Interviewer: The target is a SirA family protein from a Gammaproteobacteria bacterium.

Target sequence: MVSVSRHVLDARNLLCPMPVIRTQQTAATLAVGDVLEVRCTDPGALADIPAWCRVHGHELLDAQTHGDELVITLRIAEPSRTGC

Starting minibinder: SKKKIFKLFRKLFKQADNLPDDVLIELAYDLFKELLAVLKNEEDKDEEEAEFISDIESILEILEGFLKNDASGASKHFVIKFIRFAIDWYDKNQ

This is the structural model for those sequences.
Amino acid sequence: MVSVSRHVLDARNLLCPMPVIRTQQTAATLAVGDVLEVRCTDPGALADIPAWCRVHGHELLDAQTHGDELVITLRIAEPSRTGC
Amino acid sequence: SKKKIFKLFRKLFKQADNLPDDVLIELAYDLFKELLAVLKNEEDKDEEEAEFISDIESILEILEGFLKNDASGASKHFVIKFIRFAIDWYDKNQ
């Protein structure tokens, strides 16, 4: 049985476009259904990562701001197609 | 050569807002592919250049997603940011 796992990517103190580049790199190592939490400080990530999710068909689960920190949570979808 | 490719990146950056999105994405994609080929063919790469190569590979994967999924609007902003990232890396590593 393949279990679904949760992963954390620390992209704090990285400026655009590094958070989305690191998100792509990390997502490529994950399995469908895995949850990725991305921690950012660049406010541009609030636009970039959700847009990246839409294009690649990943599910945006949450996007929260706590002070100067952004936490964006997503679920990995099928890599070969963006829609089902 | 790297110098010629980065001159093209600068030209593309200046023209980006005036190009149709699909044209900008294709031109940037081709430039990043050409850059990657040049960098991979170099000898004695240090860790910073190896990391940049990995970043370029990731950029190409992101751009492929936009090309395949007919992404509109959002793609131009990513491409402009990726071009700037490459120019900044080159300027820092002269």
């Amino acid at each position: 049985m393949v279990s679904v796992s949760r992963h954390v990517l620390d992209a704090r103190n990285l400026l655009c476009p590094m958070p989305v580049i690191r998100t792509q790199q990390t997502a490529a190592t994950l399995a469908v259904g895995d949850v990725l939490e991305v921690r950012c400080t660049d406010p541009g990530a609030l636009a970039d990562i959700p847009a990246w999710c839409r294009v690649h068909g990943h599910e945006l689960l949450d996007a929260q701001t706590h002070g100067d920190e952004l936490v964006i949570t997503l679920r990995i979808a099928e890599p070969s197609r963006t829609g089902c | 050569s790297k110098k010629k490719i980065f001159k093209l990146f600068r030209k593309l950056f200046k023209q980006a807002d005036n190009l149709p999105d699909d044209v900008l994405i294709e031109l940037a994609y081709d430039l990043f592919k050409e850059l990657l080929a040049v960098l991979k063919n170099e000898e004695d790469k240090d860790e910073e250049e190896a990391e940049f190569i990995s970043d370029i590979e990731s950029i190409l994967e992101i751009l492929e997603g936009f090309l395949k999924n007919d992404a509109s609007g959002a793609s131009k902003h990513f491409v402009i940011k990726f071009i700037r990232f490459a120019i900044d890396w080159y300027d820092k590593n002269q």

Designer: All structures and effects on binding here come from computation, with no experiment behind them.

Interviewer: What does I59A/F66N/F85N do to the binder?

Designer: Predicted binding is far weaker, with no reliable placement on the target. Originally, I59 rests against target I21, F66 against target V55, and F85 against target P17, M18 and I21. Shrinking these side chains or making them polar probably strips away hydrophobic contact, though their separate shares are unknown.

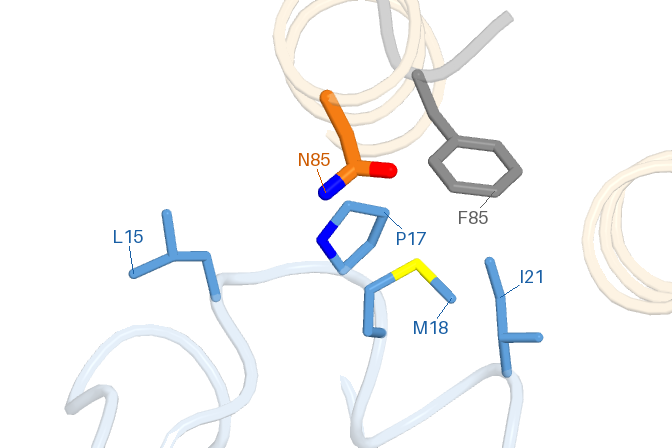
F85N beside target L15, P17, M18 and I21, with the old side chain gray, the new one orange and target residues blue. Throughout, dashed lines are the polar contacts of just the one model drawn; only those that persist from model to model count as bonds in the text.

Interviewer: How does E61Y/N69L/F82W fare?

Designer: It is predicted to bind much worse, and the complex becomes uncertain. In the starting binder, E61 hydrogen-bonds to target Q24, N69 hydrogen-bonds to the backbone of target V55, and F82 lies against target P17, V20 and I21. Leucine's side chain cannot hydrogen-bond, and tryptophan may crowd that patch.

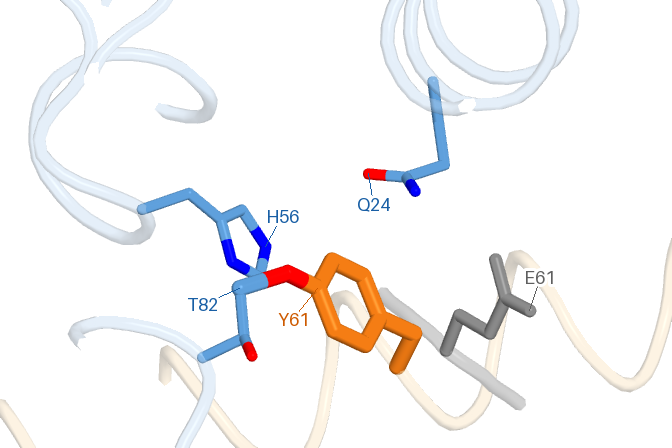
E61Y near target Q24, H56 and T82.

Interviewer: And F78Y/K81I, in the binder's fourth helix?

Designer: Predicted affinity is far lower, with no dependable binding geometry. F78 normally contacts target V20, D48 and A51, while K81 touches target C16 and P17 and forms a salt bridge with target D48. Isoleucine cannot supply that positive charge, which may be part of the cost.

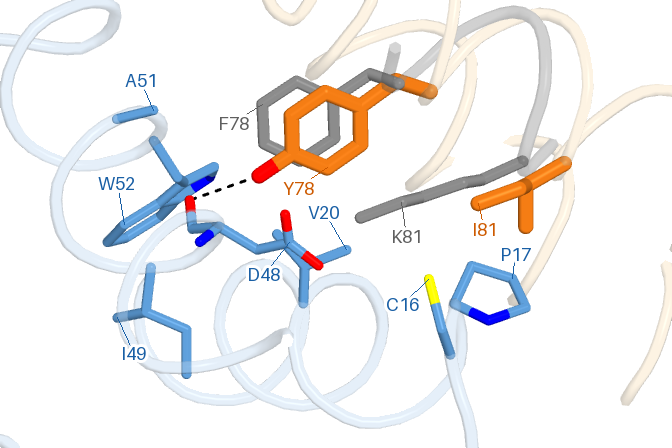
F78Y/K81I with target C16, P17, V20, D48 and A51.

Interviewer: What about E51V/E61D/F78D?

Designer: That mutant is computed to be highly unfavorable and finds no clear position. Valine cannot keep E51's salt bridge with target R22, and aspartate has less reach than E61 toward target Q24. Replacing F78 with an acid near target D48 could also cause repulsion.

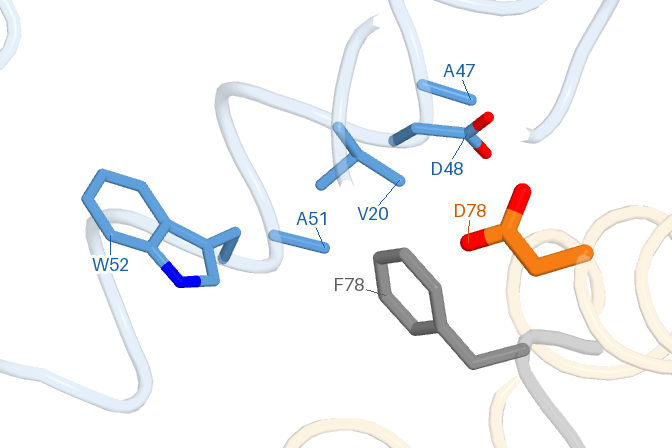
F78D near target V20, D48, A51 and W52.

Interviewer: What happens with L60V/E61Q?

Designer: Predicted binding is essentially unchanged, so the starting design remains the running best. Binder position 60 has no lasting target contact either way, and Q61 retains the hydrogen bond to target Q24. That bond apparently needs no negative charge.

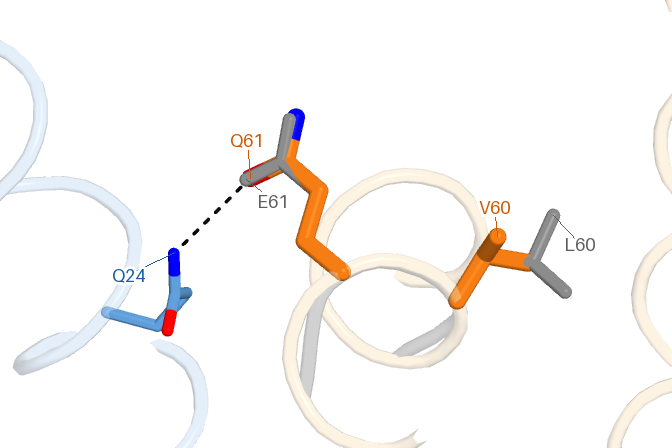
L60V/E61Q with target Q24.

Interviewer: How does S58N/F66L/F82Y compare?

Designer: It is predicted to impair binding severely, leaving the arrangement unresolved. S58 sits against target Q24 and Q25 and hydrogen-bonds to Q25, where asparagine may be too large. Tyrosine at binder position 82 would bring a hydroxyl to a nonpolar patch, and leucine at 66 would alter the contact with target V55. Any could contribute.

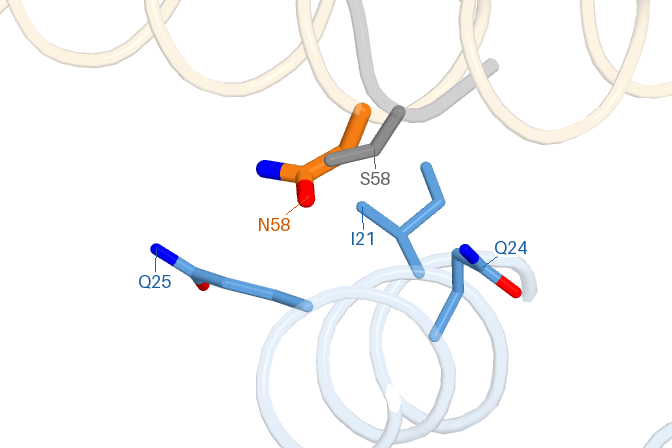
S58N beside target I21, Q24 and Q25.

Interviewer: What comes of I59E/G65A/F85Y?

Designer: Predicted affinity drops sharply, and no trustworthy complex emerges. I59 and F85 both cover target I21, so adding a charge and a hydroxyl there plausibly spoils a hydrophobic contact. G65 only grazes target V55 and H56, and the role of its replacement cannot be separated here.

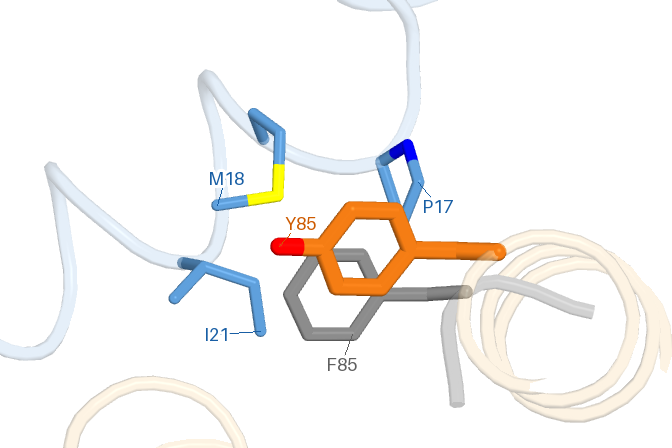
F85Y beside target P17, M18 and I21.

Interviewer: And S58E/E61F/F85M?

Designer: This mutant is predicted to bind worse. E58 gains contact with target I21 but lacks serine's hydrogen bond to target Q25. F61 leans on target Q24 and H56 without a hydrogen bond, and M85 no longer reaches target M18. Binder E51 also loses its salt bridge with target R22, and binder D55 its contact with target I21. The new contacts seem not to repay these losses.

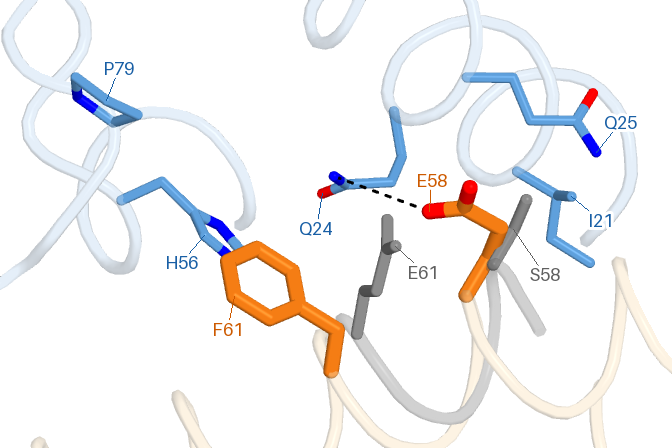
S58E/E61F with target I21, Q24, Q25 and H56.

Interviewer: What does F78Y/K81R give?

Designer: Predicted binding is weaker. Y78 gives up contact with target A51 and adds a hydrogen bond to the backbone of target D48, while R81 preserves lysine's contacts, including the salt bridge. The decline is milder than with F78Y/K81I, suggesting that a positive charge at 81 helps, but the contacts do not clearly explain the remaining loss.

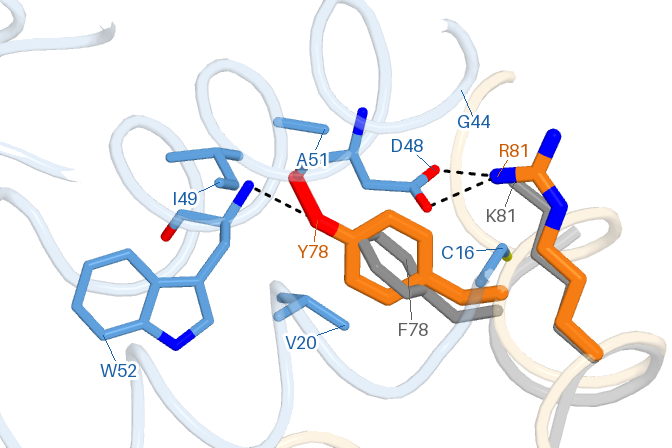
F78Y/K81R with target C16, V20, D48 and A51.

Interviewer: What about I62A alone?

Designer: It is computed to be strongly unfavorable, and the binder's placement becomes unreliable. I62, in the third helix, nestles against target Q24 and W52. Alanine presumably leaves a gap there, and as the only replacement it marks I62 as an important side chain.

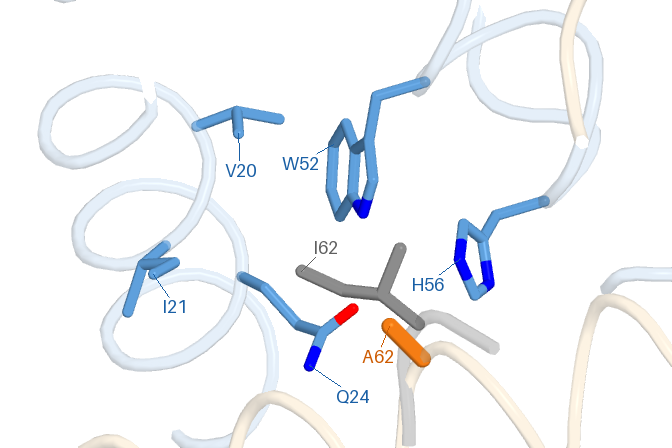
I62A with target V20, I21, Q24, W52 and H56.

Interviewer: And S58A alone?

Designer: Predicted affinity is higher, making this the running best. A58 still sits against target Q24 and Q25, although the hydrogen bond to Q25 is gone, as is binder E61's bond to Q24. Binder I62 gains contact with target V20. Alanine favors helices and may allow a snugger fit, which could outweigh the lost bonds.

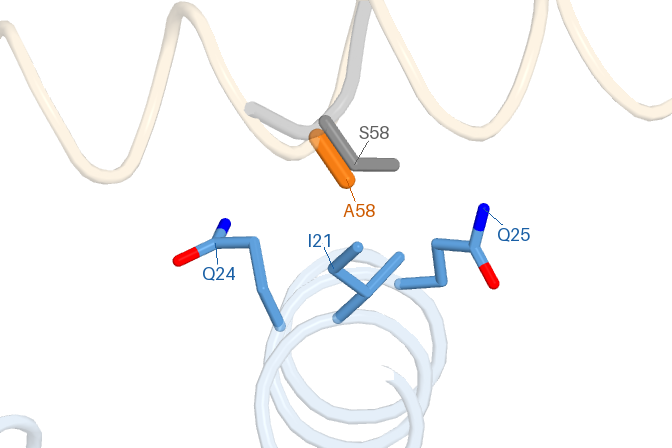
S58A beside target I21, Q24 and Q25.

Interviewer: From there, what does A58Y/F78N do?

Designer: Predicted binding is much weaker, with no credible docked structure. Tyrosine probably overfills alanine's space against target Q24 and Q25, while asparagine removes the hydrophobic ring that meets target V20, D48 and A51. Either could be responsible.

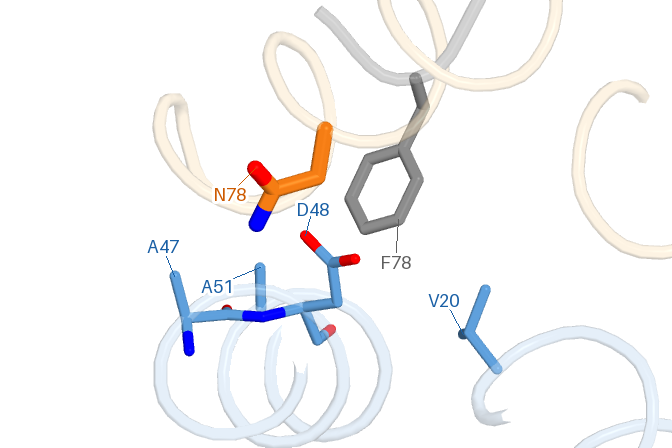
F78N, laid onto the earlier design's pose, near target V20, A47, D48 and A51.

Interviewer: How does the binder respond to E48D/D55N?

Designer: The pair is predicted to improve binding and joins S58A in the running best. Binder position 48 makes no persistent target contact before or after. N55 keeps aspartate's contact with target I21 and hydrogen bond to target Q25 but loses the salt bridge with target R22, while binder E61 regains its bond to target Q24. A neutral amide may sit more comfortably beside nonpolar I21, though neither replacement is tested alone.

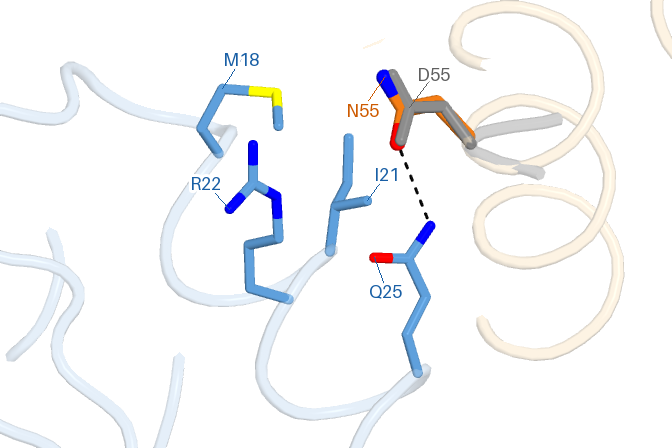
D55N with target M18, I21, R22 and Q25.

Interviewer: What about F66M/F78L/I80V?

Designer: It is predicted to bind better, so all three enter the running best. M66 maintains contact with target V55, L78 keeps target D48 but leaves V20 and A51, and position 80 stays off the interface. Binder N55 now touches target M18, and binder K81 lies closer against target D48. Meanwhile, binder I62 and N69 lose nonpolar contact with target V20 and V55, respectively. Smaller hydrophobic side chains may let the helices settle differently, but the contacts give no clear explanation.

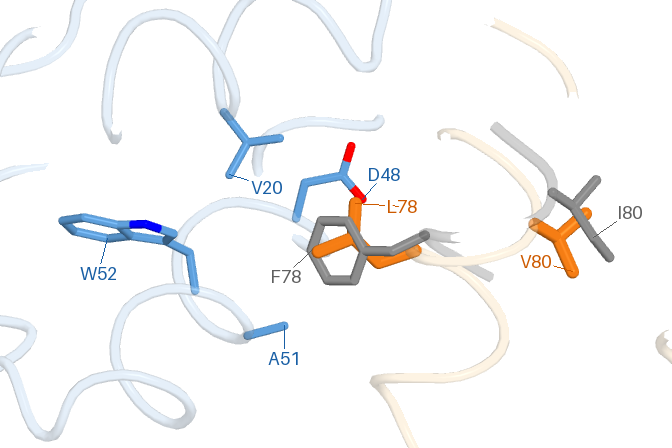
F78L/I80V with target V20, D48, A51 and W52.

Interviewer: What is the effect of K92R?

Designer: Predicted affinity stays about level, and the replacement is not kept. Near the end of the binder's fourth helix, neither side chain steadily touches the target, and the charge is conserved.

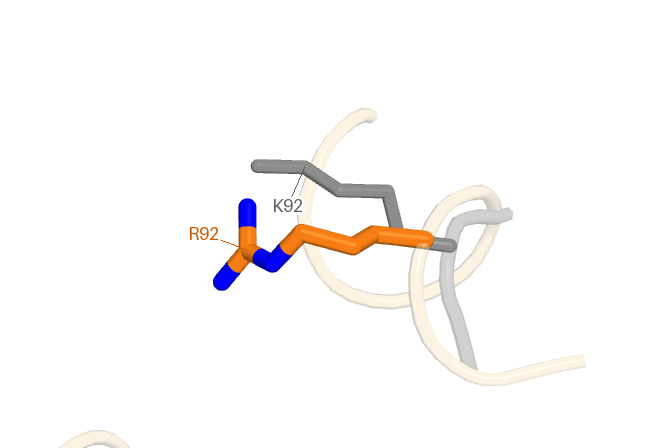
K92R, with no target residue close enough to be drawn.

Interviewer: And N41A/G65A?

Designer: There is little change in predicted binding, so the running best stands. Binder position 41 remains away from the interface, and A65 only brushes target V55 and H56, as glycine does. Binder E61 loses some contact with target Q24. Alanine is tolerated here, which suggests the earlier I59E/G65A/F85Y result owes more to its other replacements.

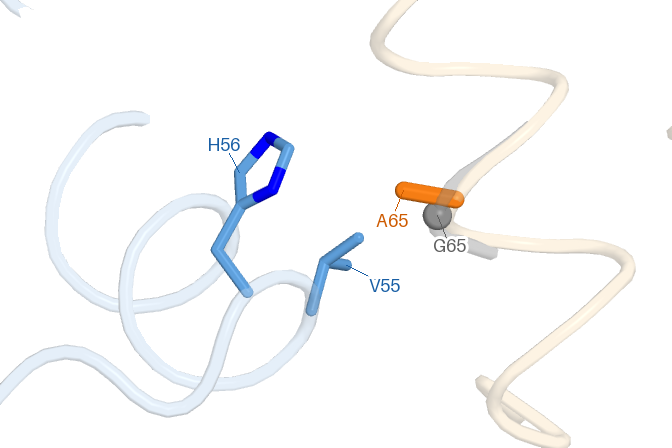
G65A near target V55 and H56.

Interviewer: How does E51N/S75N/K81R turn out?

Designer: It is computed to be unfavorable. N51 loses the salt bridge with target R22, and position 75 still just skims target V55. R81 keeps its salt bridge with target D48 and adds contact with target C16. The lost charge pair is a plausible cause, but both mutants containing K81R decline, so arginine may share the blame.

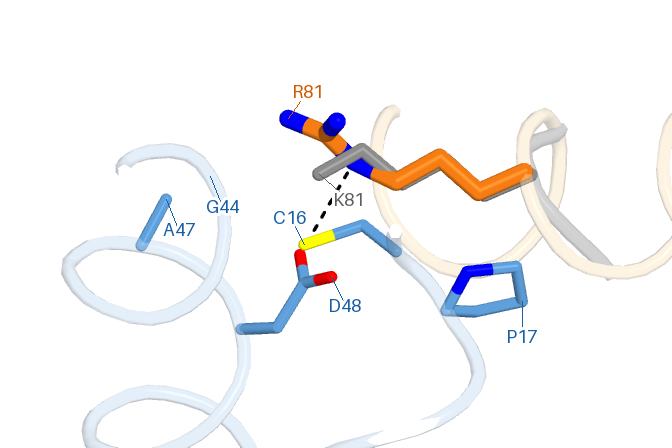
K81R with target C16, P17, G44, A47 and D48.

Interviewer: What does F82I do?

Designer: Predicted affinity is lower. Phenylalanine spans target P17, V20 and I21, whereas isoleucine reaches only P17, and binder E61 loses its hydrogen bond to target Q24. Hydrophobicity alone seems insufficient. Since the tryptophan and tyrosine mutants also fare poorly, albeit alongside other replacements, this patch may suit phenylalanine's particular size and nonpolar ring.

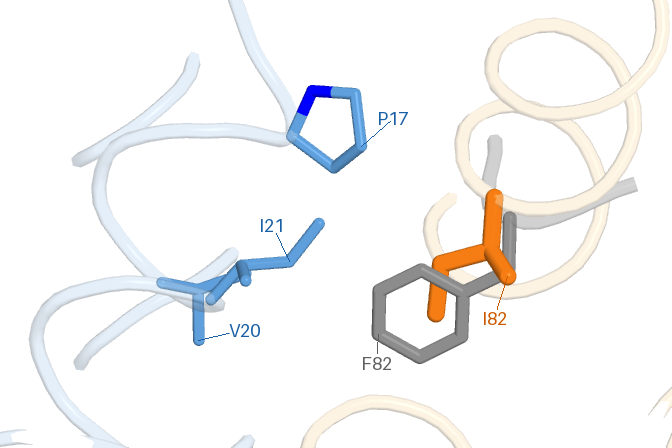
F82I beside target P17, V20 and I21.

Interviewer: Which design is best overall?

Designer: The one carrying E48D/D55N/S58A/F66M/F78L/I80V. Its predicted binding is far stronger than the starting design's, and its interface is modelled with confidence.

Final sequence: SKKKIFKLFRKLFKQADNLPDDVLIELAYDLFKELLAVLKNEEDKDEDEAEFISNIEAILEILEGMLKNDASGASKHLVVKFIRFAIDWYDKNQ

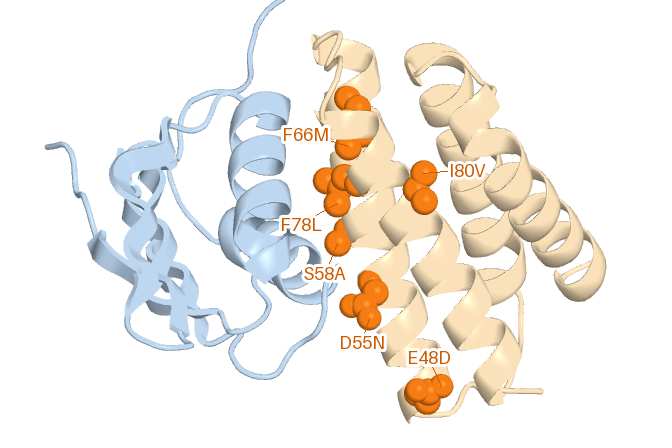
The final complex, with the target pale blue, the binder pale orange and side chains that differ from the start as orange spheres.

Interviewer: What does this target want from a binder?

Designer: The predictions favor hydrophobic coverage from the third and fourth helices. Binder I59, F82 and F85 cover the target patch formed by P17, M18, V20 and I21, while binder I62 fits against target Q24 and W52. Single replacements support I62 and F82 most directly. Binder position 58 favors a small alanine, and methionine at 66 and leucine at 78 work together with I80V.

Around that core, the favored design pairs binder E51 with target R22 and binder K81 with target D48. Binder S54 and N55 hydrogen-bond to target Q25, binder E61 to target Q24, where glutamine also appears to serve, and binder N69 to the backbone of target V55.

The predictions argue against shrinking I62 or F82. With less certainty, because the replacements come in groups, they also discourage bulk at 58, polar side chains at 59, 78 or 85, and removing the charge at 51 or 81.